The target is a spore coat protein U domain-containing protein from Leucothrix, possibly just one domain of it.

Target sequence: MNKFSPIFASAAFVVLTGSAFAATDTKTIDIEVIQGTYAELTGSAVDGNVNNINMDDITASNSTSLGTLGVNSNGSNCSIEFSTLNNYRFNHESSGATLKTYFLSYLGTNVYSNVDANSNMALDSCATNASALTITPSGDTLATIEAGTYKDTVTITLTAE

The binder, an 89-residue minibinder, starts as: DENIQILLIKIKIRKTEDNPDAADRWRREFERRLRGLGLAEVELTEEDLGDASIFTLRVKLRNVSQAELVRIFEQIVEIIENVQEEVRQ

This is the structural model for those sequences.
Amino acid sequence: MNKFSPIFASAAFVVLTGSAFAATDTKTIDIEVIQGTYAELTGSAVDGNVNNINMDDITASNSTSLGTLGVNSNGSNCSIEFSTLNNYRFNHESSGATLKTYFLSYLGTNVYSNVDANSNMALDSCATNASALTITPSGDTLATIEAGTYKDTVTITLTAE
Amino acid sequence: DENIQILLIKIKIRKTEDNPDAADRWRREFERRLRGLGLAEVELTEEDLGDASIFTLRVKLRNVSQAELVRIFEQIVEIIENVQEEVRQ
Repeated sequence: MNKFSPIFASAAFVVLTGSAFAATDTKTIDIEVIQGTYAELTGSAVDGNVNNINMDDITASNSTSLGTLGVNSNGSNCSIEFSTLNNYRFNHESSGATLKTYFLSYLGTNVYSNVDANSNMALDSCATNASALTITPSGDTLATIEAGTYKDTVTITLTAE
Repeated sequence: DENIQILLIKIKIRKTEDNPDAADRWRREFERRLRGLGLAEVELTEEDLGDASIFTLRVKLRNVSQAELVRIFEQIVEIIENVQEEVRQ
């Protein structure tokens, strides 16, 4: 007559089998993929073209298109900088005579800088449709203009973070 | 629907040993003459580089014609150059 039957048969087996082999080891692998920032100027204004401006537009202070300028970047806080070789003036290539200053216009902003200073404008977006880049002279008096070729060079720099 | 034009102009004023306060003198006289143009929305800020200061002039123009824009630009450039020459002396 055995009063101590195997009451451990069901409950004891569940406890012993469930917990005894729950040892774990957890390791992690940190994996990183890096995408670099790119910045690109687009449009016909930056295709390496030489732009000729009529002297009539100089003397009349008419705006002239230099083509289109667009921005494409996967970065943030984009800005565009304009600088010119002759500080926003056309210089006679032989004599060094100068025309009056001009300004550039892009996205509703008209930019100019005297000497060595660069005009920098913040962009609302790092991806913009190509929009007109225009140049507007201050208006030289025709009688004061020495005959010849007048030049300047515009450098455009896009910065993206 | 407003037509808004921004003039954004950078001005560099060099400081020399002979003229160490050139930027301060330029700014005071420039601001005085600029006020004479009666422009409503004007901001002038300065970055001091030590041997020079870079000023950023931002002018917001509302509903101005192209001719008015050119005239205002010409007047501002004339003031910049005249004051810069006066401070150099």

The site centres on a target strand running from Thr109 to Ser113, with neighbouring strands and loops. The binder's first strand pairs with it through backbone hydrogen bonds, while its second helix lies over the target's Thr101, Tyr102, Phe103 and Tyr112. All structures and binding effects here are computed estimates, untested by experiment. Every change is to the binder and is made on the running best, initially the starting design.

Problem: Does a design with K10Q in the first strand and Q66K in the second helix outperform the running best?

Solution: No, it is predicted to bind far worse. Beforehand, the binder's Lys10 pairs with the backbone of the target's Tyr112 and Asn114 and rests against Ser113, Asn118 and Ser119, while the binder's Gln66 hydrogen-bonds to the target's Ser63. The new design has no reliable placement on the target, and the pair cannot show which change is responsible.

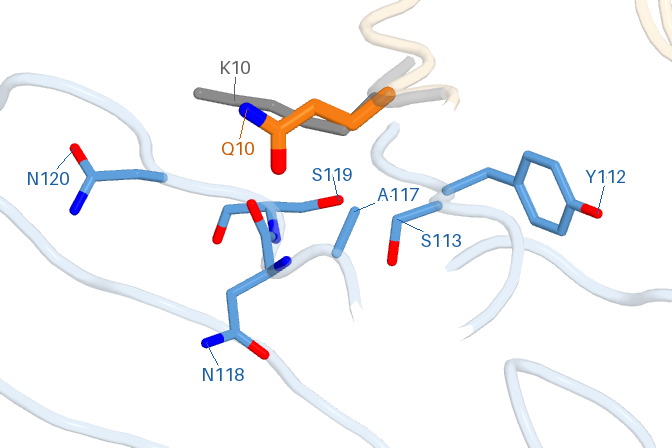
K10Q overlaid on the earlier pose, with the old side chain gray, the new one orange and target residues, including Tyr112, Ser113 and Asn120, blue. In every panel, a dashed line is a polar contact in that particular model; the discussion ignores those that don't recur across predictions.

Problem: How does L7F, in the first strand, alter recognition of the target?

Solution: Predicted recognition improves. Leu7 only grazes the target's Asn110, whereas Phe7 lies against both Asn110 and Phe103. The larger, flat ring probably supplies nonpolar contact beyond leucine's reach, outweighing a lost contact between the binder's Leu8 and the target's Thr109. L7F joins the running best.

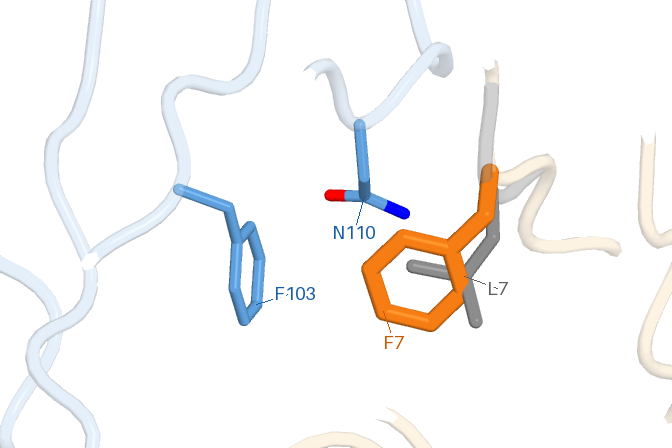
L7F with the target's Phe103 and Asn110.

Problem: Does F7Y leave the binder's affinity intact?

Solution: No, predicted affinity drops sharply. Phe7's contacts with the target's Phe103 and Asn110 give way to a complex that cannot be modelled with confidence. Tyrosine adds only a hydroxyl, which may lack room or a hydrogen-bond partner here.

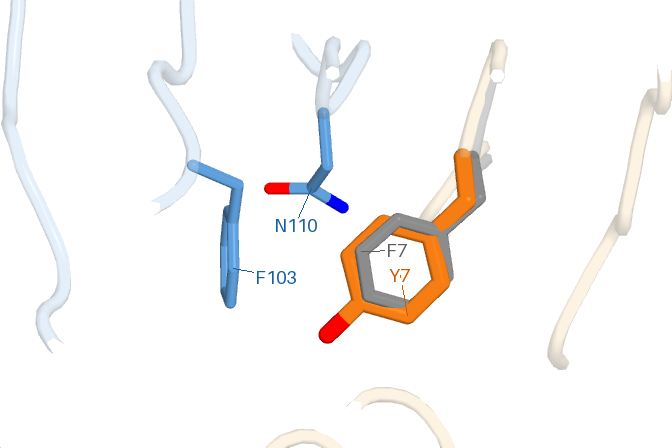
F7Y overlaid on the earlier pose, near the target's Phe103 and Asn110.

Problem: Does F73A, in the second helix, improve binding?

Solution: No, it makes predicted binding much worse. Phe73 spans the target's Thr101, Tyr102, Phe103 and Tyr112, but Ala73 reaches only Phe103. Removing the ring probably leaves a gap over this largely aromatic patch.

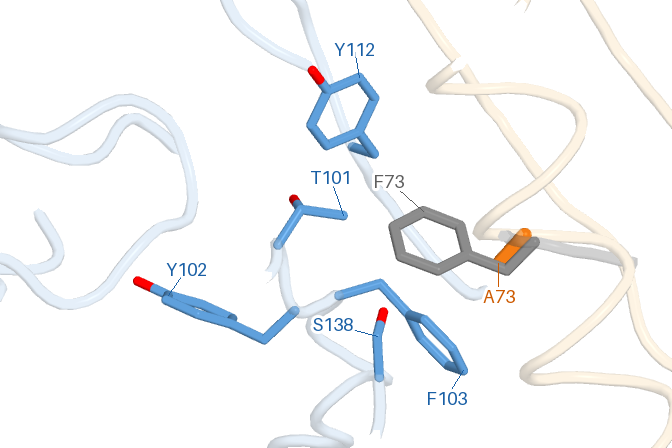
F73A with the target's Thr101, Tyr102, Phe103 and Tyr112.

Problem: Does a design with Q5T and K10I, both in the first strand, outperform the running best?

Solution: No, it is predicted to fall far short. Gln5 hydrogen-bonds to the target's Asn110, and Lys10 pairs with Tyr112 and Asn114 and touches Ser113. The replacements yield no dependable pose. Threonine may be too short, or isoleucine ill suited to polar surroundings, but their effects cannot be separated.

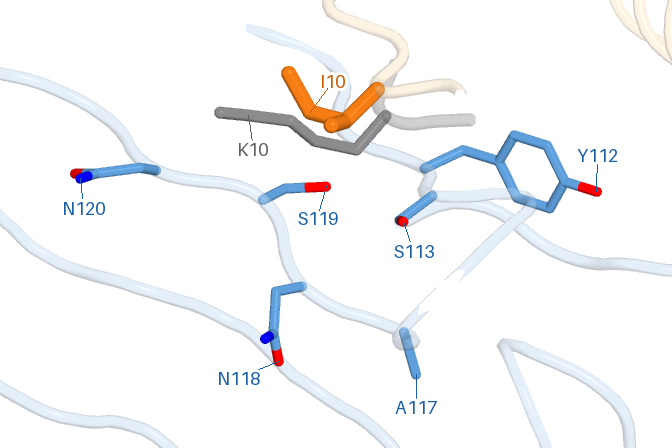
K10I with the target's Tyr112, Ser113 and Asn120.

Problem: How does K12V, in the first strand, alter recognition?

Solution: Predicted recognition is essentially unchanged. Like lysine, valine hydrogen-bonds through its backbone to the target's Asn114 and touches Val115, and the binder's Leu8 regains the target's Thr109. A backbone bond needs no particular side chain, which may explain the tolerance. Lys12 stays.

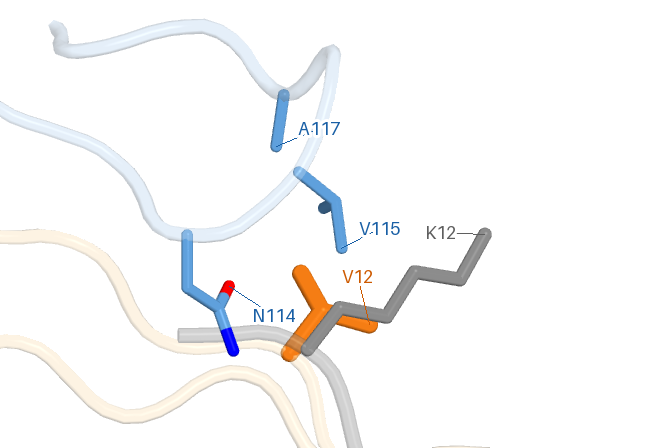
K12V with the target's Asn114 and Val115.

Problem: Does K10Q on its own leave affinity intact?

Solution: No, predicted affinity actually increases. Gln10 keeps the pairing with the target's Tyr112 and Asn114 and trades lysine's contact with Ser113 for a hydrogen bond to the backbone of Asn120, a plausible source of the gain. The binder's Leu8 also picks up the target's Thr109, and Lys12 picks up Asp116 and Ala117. K10Q is carried forward. This casts suspicion on Q66K in the earlier pair, although that design also lacked Phe7.

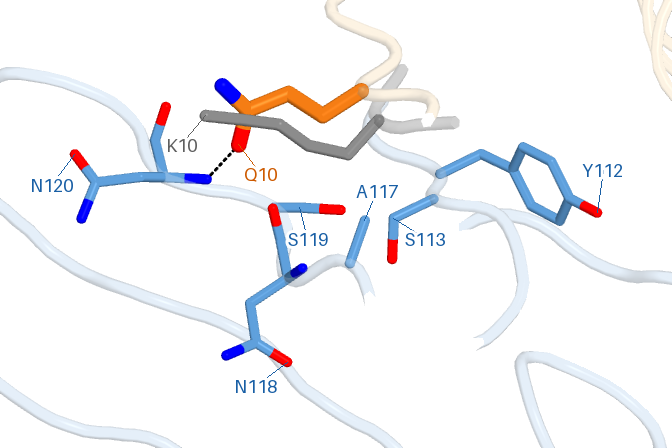
K10Q with the target's Tyr112, Ser113 and Asn120.

Problem: Does R14Y, in the first strand, improve binding?

Solution: No, it is predicted to be roughly neutral. Arg14 forms a salt bridge with the target's Asp116, while Tyr14 simply rests against it. Either the charge pair contributes little or the ring's contact compensates. Arg14 stays.

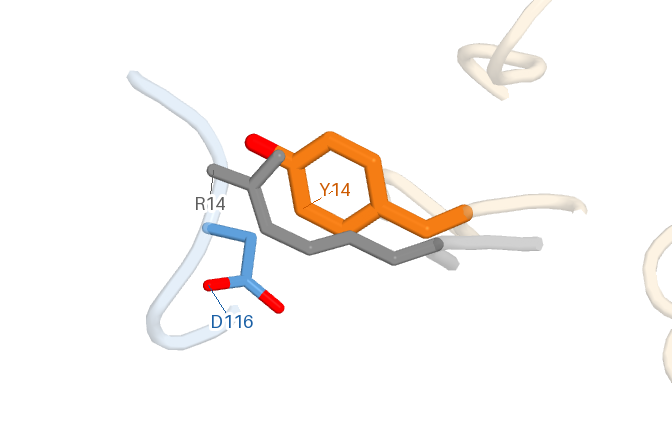
R14Y with the target's Asp116.

Problem: With Gln10 now in place, does the F7Y design outperform the running best?

Solution: No, its predicted binding is again far weaker. Phe7 sits against the target's Phe103 and Asn110, but Tyr7 produces no trustworthy pose. The same result on two backgrounds strengthens the inference that the hydroxyl fits poorly.

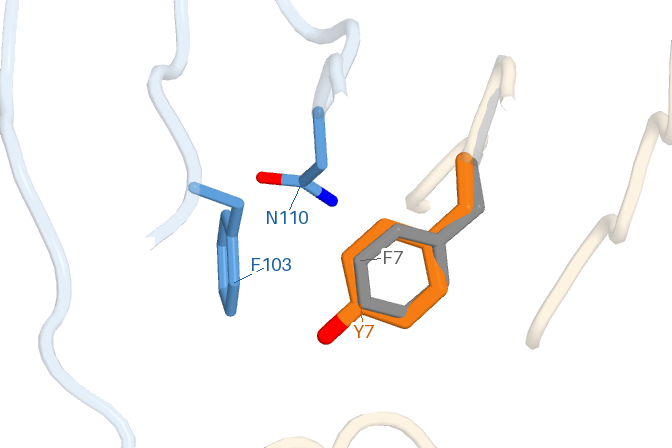
F7Y overlaid on the earlier pose, beside the target's Phe103 and Asn110.

Problem: How do Q5F and I9F, both in the first strand, alter recognition?

Solution: Predicted recognition worsens greatly. Gln5 hydrogen-bonds to the target's Asn110 and Ile9 leans on Tyr112, whereas the new design cannot be placed reliably. A phenylalanine side chain cannot make glutamine's bond, and a ring at position 9 might crowd the interface. Either or both could be responsible.

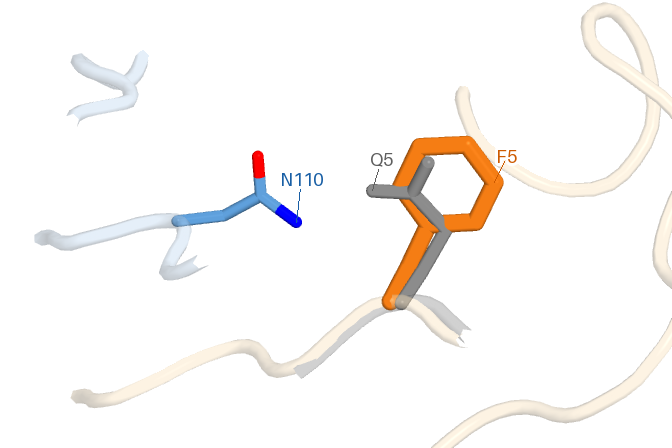
Q5F overlaid on the earlier pose, near the target's Asn110.

Problem: Does E81I, in the second helix, leave affinity intact?

Solution: No, predicted affinity falls steeply. Glu81 forms a salt bridge with the target's Arg89, and with Ile81 no convincing complex emerges. A nonpolar side chain cannot complement arginine's positive charge, so this pairing probably helps to position the helix.

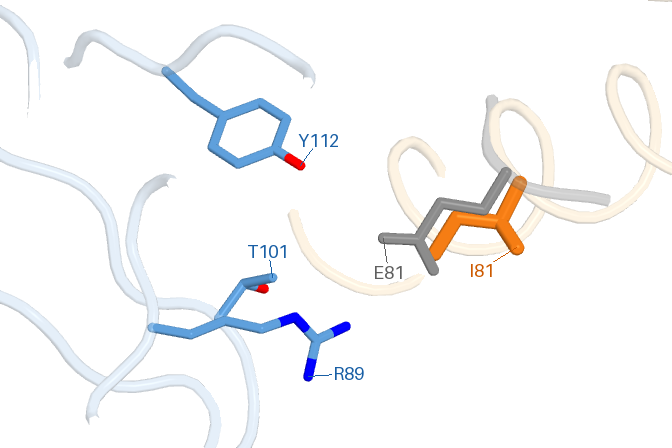
E81I overlaid on the earlier pose, near the target's Arg89, Thr101 and Tyr112.

Problem: Does F73Q improve binding?

Solution: No, predicted binding is much worse. Phe73 covers the target's Thr101, Tyr102, Phe103 and Tyr112, while Gln73 leaves the binder's placement uncertain. Glutamine has more reach than alanine, but its polar amide seems a poor substitute for a broad nonpolar ring.

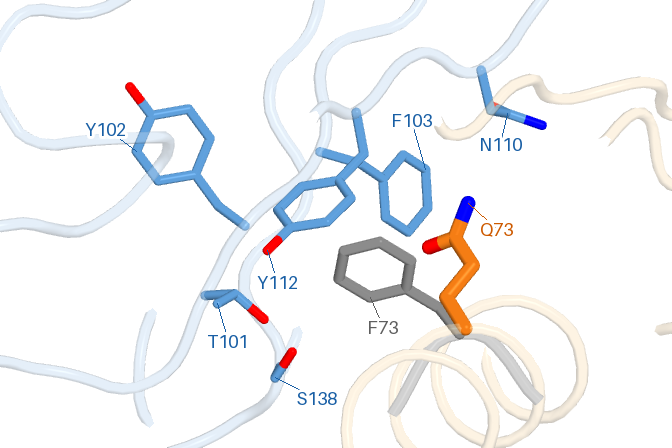
F73Q overlaid on the earlier pose, near the target's Thr101, Tyr102, Phe103 and Tyr112.

Problem: Does the K12N design outperform the running best?

Solution: No, they are predicted to perform alike. Asn12 preserves the backbone bond to the target's Asn114 and the contacts with Asp116 and Ala117, and adds a hydrogen bond to Asp116's backbone. That brings no clear benefit, perhaps because water satisfies these groups equally well. Lys12 is retained.

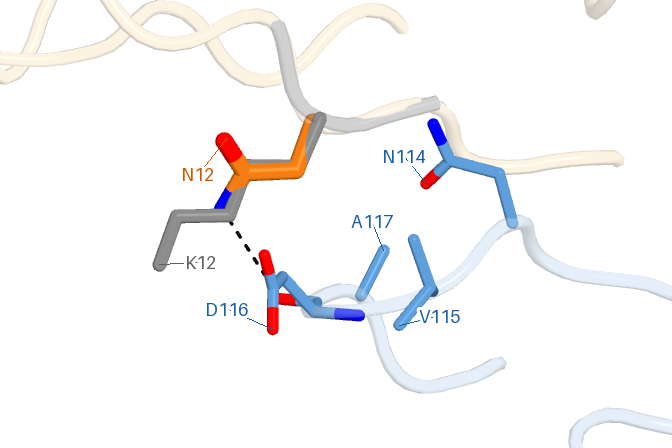
K12N with the target's Asn114, Asp116 and Ala117.

Problem: How do L8M and K12G, both in the first strand, alter recognition?

Solution: Predicted recognition improves. Leu8 touches the target's Thr109, Val111 and Met121, whereas flexible Met8 lies against Ser119 and Asn120, keeping the backbone pairing with Asn110 and Tyr112. Gly12 gives up the target's Asp116 and Ala117 but still bonds to Asn114. Meanwhile, the target's Asp116 gains packing from the binder's Arg14 and a hydrogen bond from its Gln84. Methionine may fit better, or glycine may make room, but neither is tested alone. Both changes are carried forward.

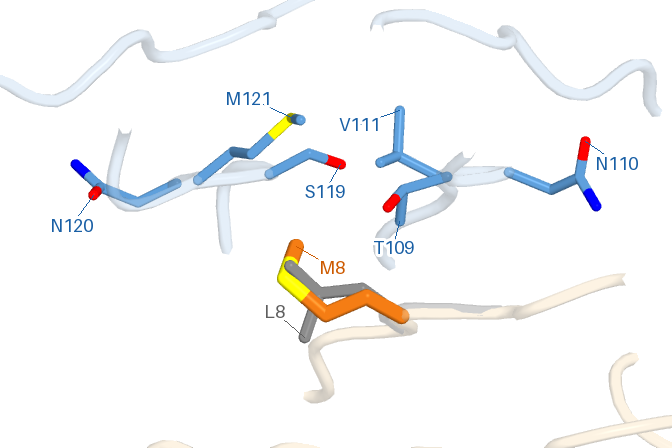
L8M with the target's Thr109, Val111, Ser119, Asn120 and Met121.

Problem: Does I54M, in the third strand, leave affinity intact?

Solution: No, predicted affinity drops substantially. Ile54 only brushes the target's Asp116 and Ala117. With Met54 the binder shifts, and this residue meets the target's Phe13 and Val14 instead. The binder's Met8 loses the target's Ser119, and Glu81 loses its salt bridge to Arg89. Isoleucine's slight contacts do not explain so large an effect, though its branched side chain may support the binder's own sheet.

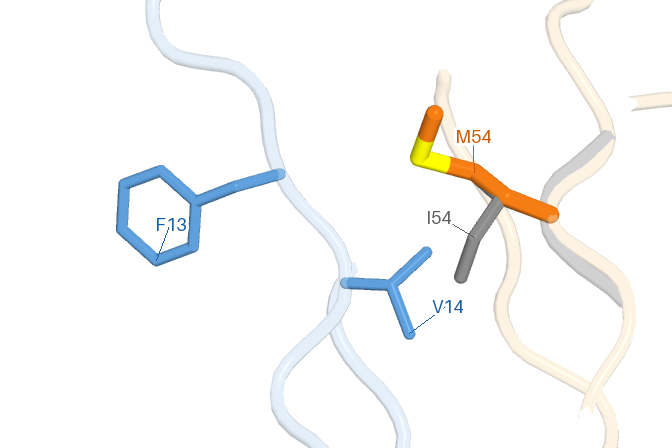
I54M with the target's Phe13 and Val14, the old binder overlaid on the new pose.

Problem: Does Q10L improve binding?

Solution: No, it makes predicted binding far worse. Gln10 pairs with the target's Tyr112 and Asn114 and bonds to Asn120's backbone, but Leu10 holds no lasting contact and the binder moves. Its Ile11, Arg14 and Gln66 lose the target's Asn114, Asp116 and Ser61, respectively. Leucine's side chain cannot hydrogen-bond, and position 10 appears to need a polar tip, consistent with the result for the isoleucine-containing pair.

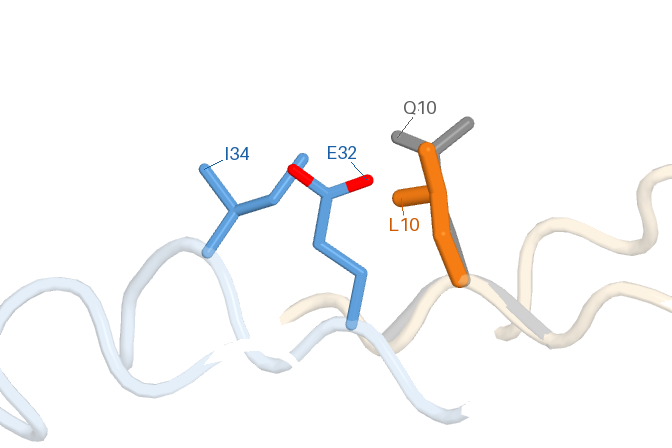
Q10L with the target's Glu32 and Ile34, the old binder overlaid on the new pose.

Problem: Does the F73L design outperform the running best?

Solution: No, it is predicted to underperform badly. In place of Phe73's contacts with the target's Thr101, Tyr102, Phe103 and Tyr112, Leu73 gives no well-defined complex. Leucine is hydrophobic too, so the size and flat shape of the ring seem to matter as well.

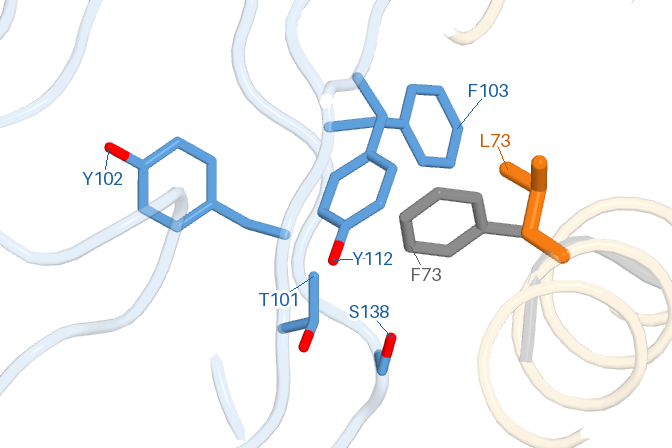
F73L overlaid on the earlier pose, near the target's Thr101, Tyr102, Phe103 and Tyr112.

Problem: How does I80P, in the second helix, alter recognition?

Solution: Predicted recognition worsens. Ile80 just reaches the target's Asn114, and Pro80 makes no persistent contact. The binder's Met8 gains the target's Met121, but Glu81 loses its salt bridge to Arg89. Proline lacks the backbone hydrogen a helix relies on, so it probably distorts this stretch and displaces the neighbouring glutamate.

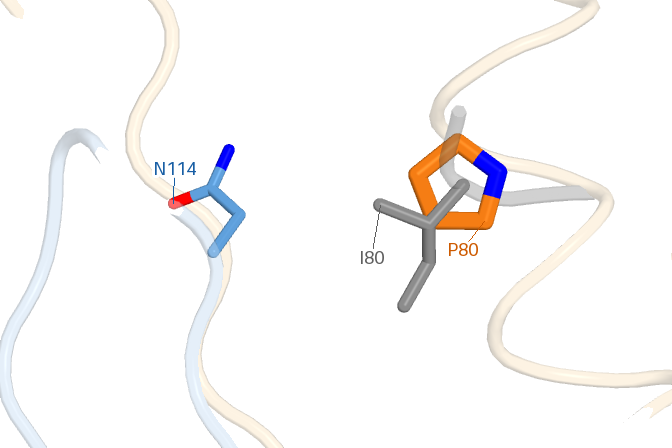
I80P with the target's Asn114.

The best design overall carries L7F, L8M, K10Q and K12G. It is predicted to bind far better than the starting design, with a confidently modelled interface.

Final sequence: DENIQIFMIQIGIRKTEDNPDAADRWRREFERRLRGLGLAEVELTEEDLGDASIFTLRVKLRNVSQAELVRIFEQIVEIIENVQEEVRQ

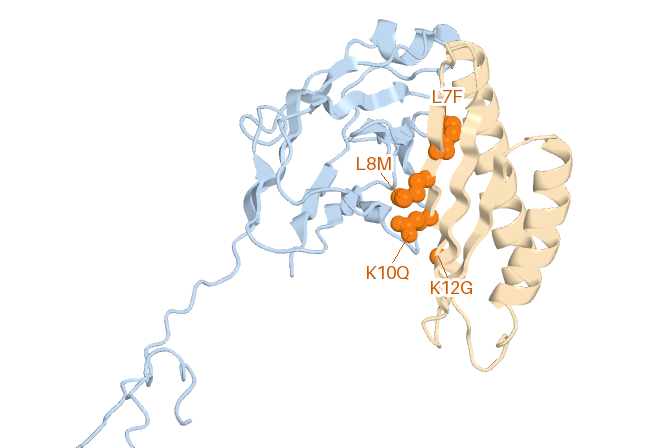
The whole final complex, with the target pale blue, the binder pale orange and side chains that differ from the start as orange spheres.

For this target, the predictions favor a binder strand whose backbone pairs with the target's Asn110, Tyr112 and Asn114. Along it, they favor phenylalanine at position 7, against the target's Phe103, and glutamine at 10, reaching the backbone of the target's Asn120. Methionine at 8 and glycine at 12 are favored as a pair. Position 12 also accepts lysine, valine or asparagine, and position 14 arginine or tyrosine.

On the binder's helix, the predictions favor Phe73 over the target's aromatic patch and Glu81 opposite the target's Arg89. The binder's Gln5, Ile9 and Gln66 are prudent to keep, though they are changed only in pairs, and its Glu74 forms an untested salt bridge with the target's Lys100. The predictions weigh against tyrosine at 7, leucine at 10, methionine at 54, smaller nonaromatic residues at 73, proline at 80 and isoleucine at 81.